A glutamate lying among hydrophobic side chains was the most distinctive residue of this site on the target, a cupin-superfamily mannose-6-phosphate isomerase from Pseudomonas. The binder was a nanobody of 117 residues. Every structure and outcome here came from a model's prediction of the interface, and none was measured in a laboratory.

Target sequence: MPGRVHTHDKHVDSRILLGTLTNLQYAVSEVETGAWPLYEAHYHGDRYLKQTTNLLRKTSTRVDLSAGEPARMLAGDSYRIERHTFHEAVPLPGLTTCTLVCMHSPAPGSIKVVGVDGYPDVLSFERSEHPGHLFLRHI

Starting nanobody: QVQLQESGGGLVQPGGSLRLSCAASGSISINEILGWYRQAPGKQREPVAISYTARDIEYAEPVKGRFTISRDNAQNKVYLQMNSLKPEDTAVYYCWLFYFIRDDDSWGQGTQVTVSS

Residues were numbered sequentially along each chain, without an antibody numbering scheme. The glutamate, target E88, shared a stretch of strand with V90, which led into a loop carrying L92 and P93. The starting binder reached E88 and V90 with CDR3, formed salt bridges to target R72 with D56 and E58 of CDR2, and covered P93 with framework aromatics. Each design was made from the parent, meaning the best design so far, and compared with it. All mutations were in the binder.

## Design 1: F98Y

With F98Y in CDR3, the modelled interaction got stronger. Phenylalanine had rested against target R4 and V90. Tyrosine kept the V90 contact and formed a hydrogen bond to E88. The added hydroxyl probably suited this spot because it gave the carboxylate a partner while the ring still covered the valine. This design became the parent.

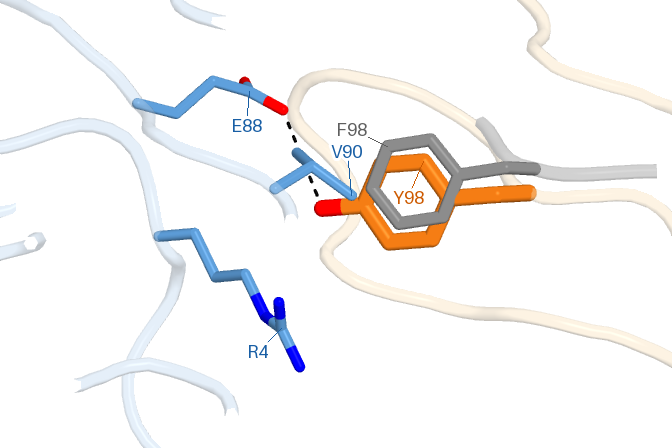
F98Y near target R4, E88 and V90, with the old side chain in gray, the new one in orange and target residues in blue. Each close-up shows one of several predicted models, with close polar atoms joined by dashes; some don't hold up in repeat predictions, and the text doesn't count them.

## Design 2: I101A

The CDR3 mutation I101A ranked lower. Isoleucine had touched target Y26, W36 and L65, and its backbone had hydrogen-bonded to E88. Alanine retained only W36. Binder Y98 and F100 picked up contacts, but these apparently did not offset the lost hydrophobic coverage in this parent, and I101 stayed.

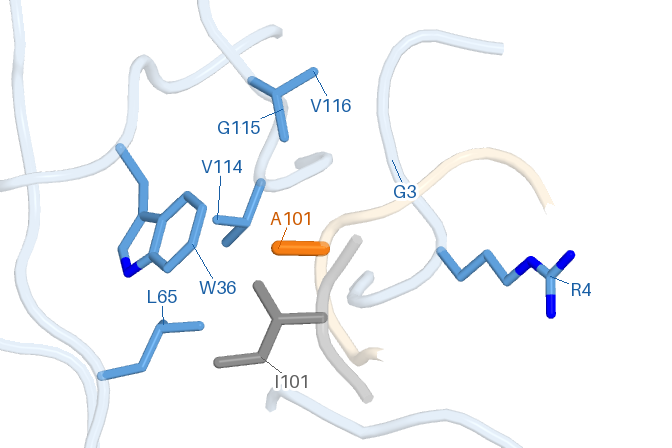
I101A with target R4, W36, L65 and V116 among the surrounding residues.

## Design 3: I50L

Predicted affinity decreased with I50L in CDR2. Both isomers lay against target L92, but binder Y52 lost L92, I33 lost target T22, and D103 lost target G3. Moving the branch point of the side chain may have disturbed the fit of other residues, so that equal size and greasiness were not enough. The parent was kept.

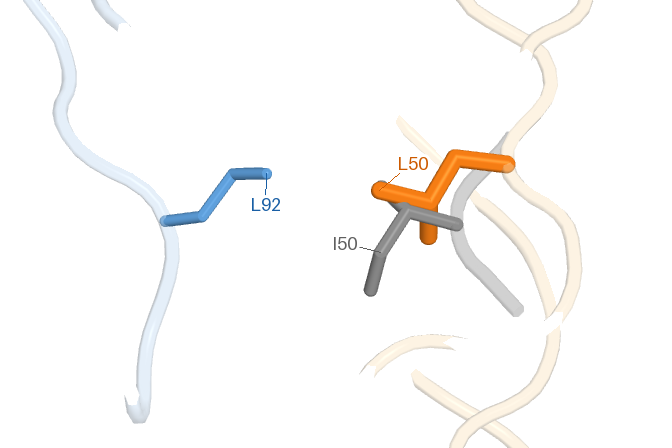
I50L beside target L92.

## Design 4: I30R, F100L and R102Y

Combining I30R in CDR1 with F100L and R102Y in CDR3 made the modelled interaction much weaker. Position 30 had no lasting target contact with either side chain. F100 had sat against target L24, E88 and V90, whereas leucine merely grazed the area. Residue 102 traded target W36 for V116, and binder I101 lost Y26 and its backbone bond to E88. The cost could not be assigned to one mutation, and none was carried forward.

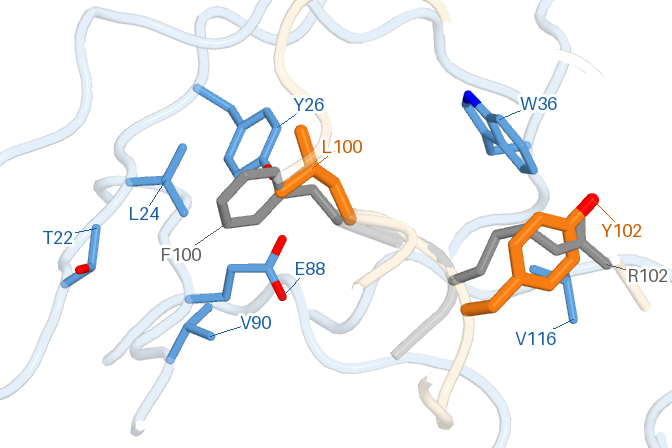
F100L and R102Y near target L24, W36, E88, V90 and V116.

## Design 5: Y98W

Y98W ranked below the parent. Tryptophan still hydrogen-bonded to target E88 and touched V90, and it also reached R4 and P91. However, binder F100 lost E88, R102 lost W36 and D103 lost G3. The larger ring probably gained its contacts at the expense of the rest of the loop, and tyrosine was retained.

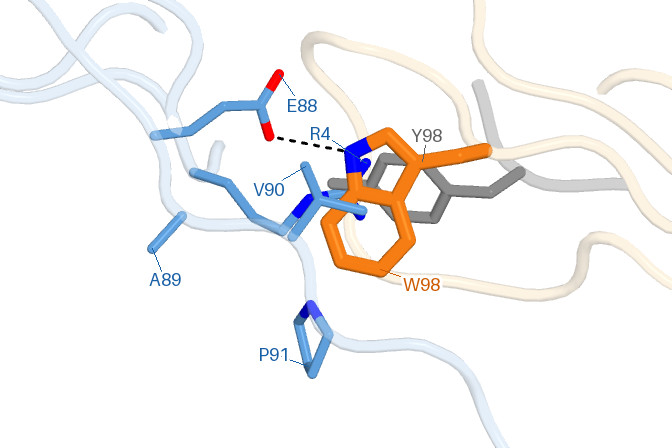
Y98W among target R4, E88, V90 and P91.

## Design 6: F100L

On its own, F100L decreased predicted affinity. Leucine held target L24 but gave up E88 and V90, and farther away binder E58 lost its salt bridge to R72. A broad, flat ring seemed better able to span this patch than a shorter, branched chain. F100 remained in the parent.

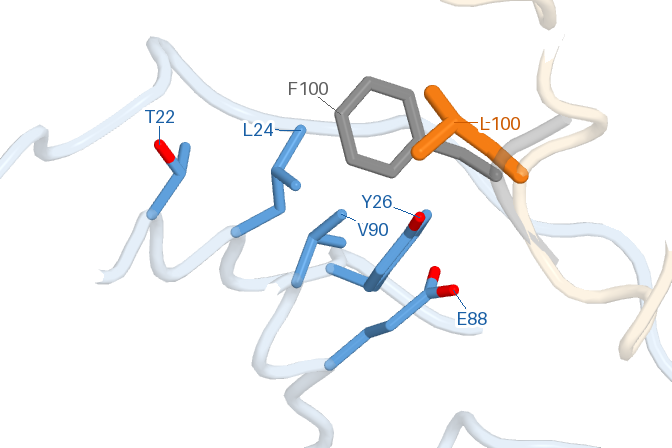
F100L facing target L24, E88 and V90.

## Design 7: I30R, Y99K and D103G

I30R together with the CDR3 mutations Y99K and D103G ranked higher. Residue 30 again made no lasting contact. K99 brushed target E88, where tyrosine had held nothing steadily. D103 had leaned on target G3 and R4, while glycine only skimmed R4 and E88. Binder Y98 gained a hydrogen bond to R4.

Adding positive charge and removing negative charge near E88 may have helped, as may the backbone freedom of glycine, but no mutation could be credited individually. All three entered the new parent.

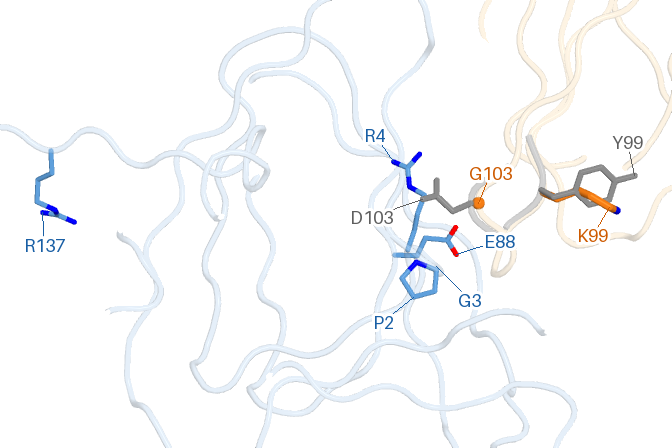
D103G and Y99K near target G3, R4 and E88.

## Design 8: Y52F

Y52F in CDR2 left the modelled interaction about the same. Either ring lay against target R72 and L92, suggesting that the hydroxyl contributed little. Binder Y98 lost its hydrogen bond to R4 without an evident penalty. The parent did not change.

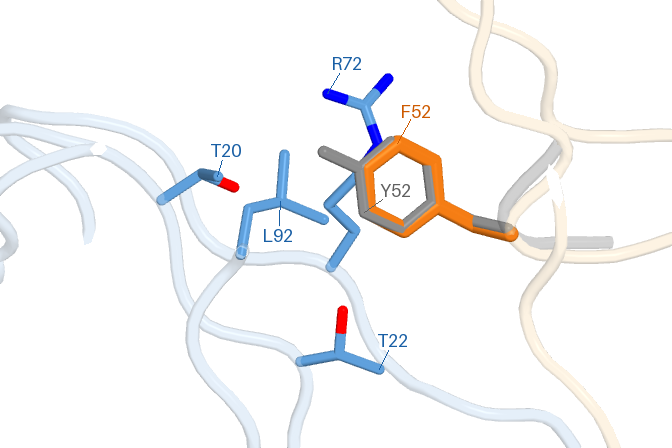
Y52F next to target R72 and L92.

## Design 9: Y98S, K99Y and I101L

Predicted affinity fell sharply with Y98S, K99Y and I101L. Serine bonded to target R4 but lacked tyrosine's contacts with E88 and V90. Y99 made a backbone bond to R4 in place of lysine's light touch on E88. L101 kept W36 and reached V116, but lost V5, Y26, L65 and the backbone bond to E88.

The binder shifted on the target, and F100 left L24 and E88. This broad loss of grip around the glutamate plausibly explained the drop, though the mutations' shares were unknown. All were discarded.

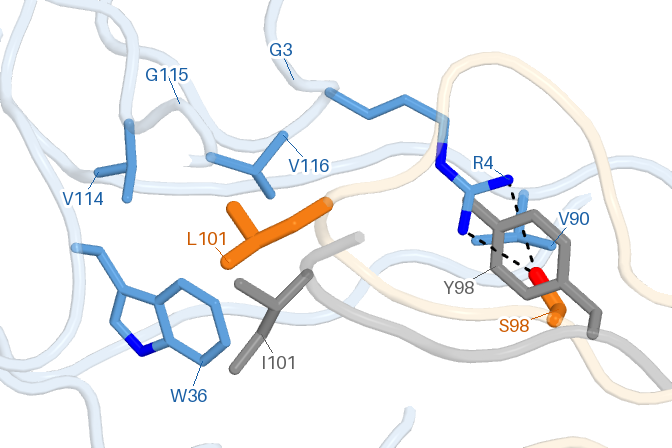
I101L and Y98S near target R4, W36, V90 and V116.

## Design 10: Y52T, Y98T and G103Y

The design carrying Y52T, Y98T and G103Y ranked far lower. T52 made only glancing contacts where the ring had covered target R72 and L92. T98, like serine, bonded to R4 and left E88 and V90, while Y103 settled against R4. New backbone bonds to R4 apparently could not compensate for the missing aromatic contacts, although no mutation was isolated. The parent stood.

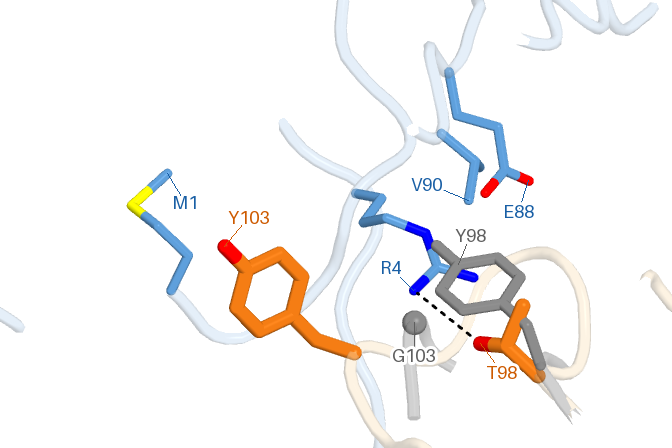
Y98T and G103Y with target M1, R4, E88 and V90.

## Design 11: N31L, Y52F and I101A

Predicted affinity increased when N31L in CDR1 was combined with Y52F and I101A. Leucine reached target A67, a small hydrophobic partner that asparagine had not engaged. F52 preserved the contacts with R72 and L92. A101 gave up V5 and L65 but still touched Y26 and W36, and its backbone now bonded to Y26 as well as E88.

I101A had ranked lower in an earlier parent, where alanine held only W36, so its effect may have depended on context. Alternatively, the other mutations may have outweighed its cost. The three were carried forward together.

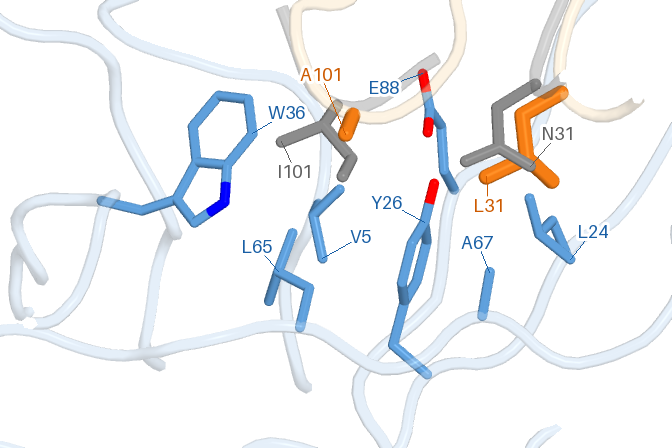
I101A and N31L near target Y26, W36, A67 and E88.

## Design 12: Y98R

The modelled interaction became much weaker with Y98R. Arginine touched target V90 and P93 and bonded to the backbone of P91, but it lost tyrosine's hold on E88. Although it could in principle have paired with the glutamate, it lay close to target R4, where like charges probably repelled. Y98 was kept.

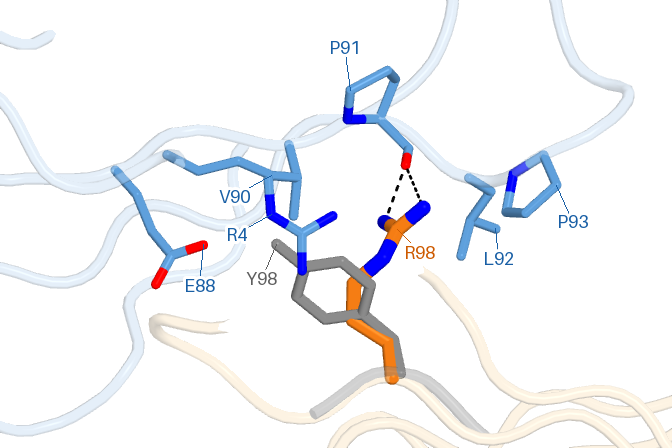
Y98R among target R4, E88, V90, P91 and P93.

## Design 13: R102Y

R102Y ranked about level with the parent. Arginine and tyrosine both rested on target W36, and each offers a flat group that can lie against an indole ring. The positive charge therefore seemed dispensable in this parent, which kept R102.

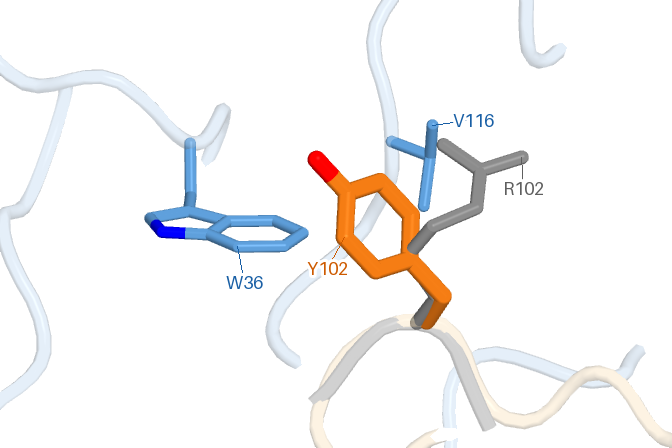
R102Y beside target W36 and V116.

## Design 14: G103F

G103F lowered predicted affinity. Where glycine had only skimmed target R4 and E88, phenylalanine touched M1, G3 and R4 and made a backbone bond to R4. These added contacts did not explain the decline, though the loop may have needed glycine's flexibility. The mutation was dropped.

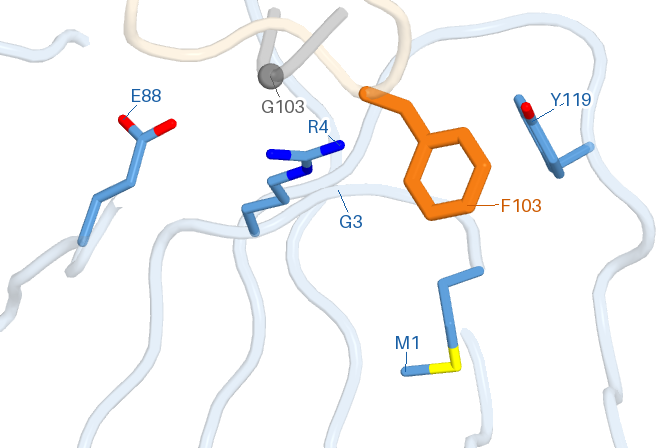
G103F near target M1, G3, R4 and E88.

## Design 15: Y98N

With Y98N, the modelled interaction weakened. Asparagine bonded to target R4 and lost both E88 and V90, as serine and threonine had done. A short polar side chain seemed unable to replace a ring that covered the valine and bonded to the glutamate. The parent was unchanged.

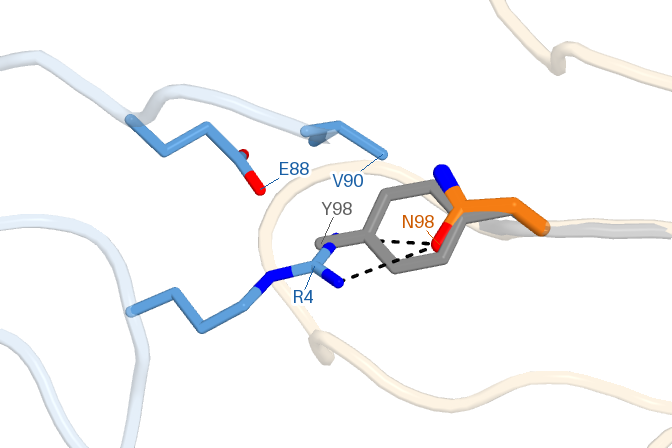
Y98N near target R4, E88 and V90.

## What the predictions favored

Design 11 was the best overall. It ranked far above the start, had a confidently predicted interface, and carried I30R, N31L, Y52F, F98Y, Y99K, I101A and D103G.

Final nanobody: QVQLQESGGGLVQPGGSLRLSCAASGSISRLEILGWYRQAPGKQREPVAISFTARDIEYAEPVKGRFTISRDNAQNKVYLQMNSLKPEDTAVYYCWLYKFARGDDSWGQGTQVTVSS

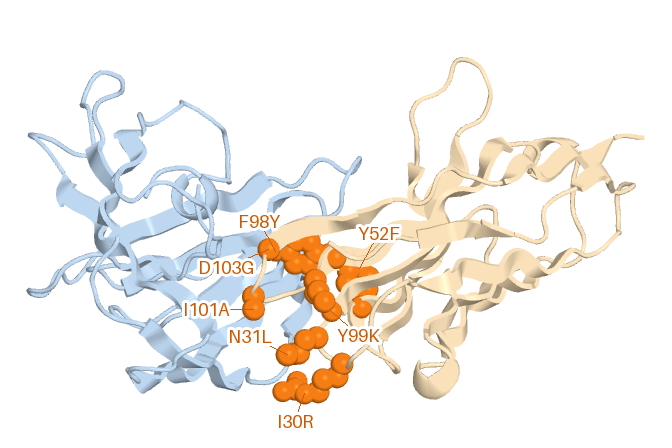
The final complex, with the target in pale blue, the binder in pale orange and side chains that differ from the start as orange spheres.

The predictions favored an aromatic grip around target E88 and V90. Binder position 98 did best with tyrosine, which combined a ring with a hydrogen bond to E88, and position 100 preferred phenylalanine to leucine across L24, E88 and V90. Position 101 bonded to E88 through its backbone and met Y26 and W36 with a hydrophobic side chain, alanine sufficing only in the later combination. Arginine or tyrosine served at 102, against W36.

Elsewhere, the models favored isoleucine at binder position 50 against target L92, and accepted phenylalanine or tyrosine at 52 against R72 and L92. In the final complex, binder L31 touched target A67 and R30 bonded to its backbone, though neither mutation was tested alone. The salt bridges from binder D56 and E58 to R72 and the contacts of binder Y37, W96 and W107 with P93 persisted, but those positions were never varied.

The predictions disfavored short polar residues, tryptophan and especially arginine at binder position 98, leucine at 50 or 100, and a bulky ring in place of glycine at 103. Extra contact with target R4 was not in itself a sign of a better design.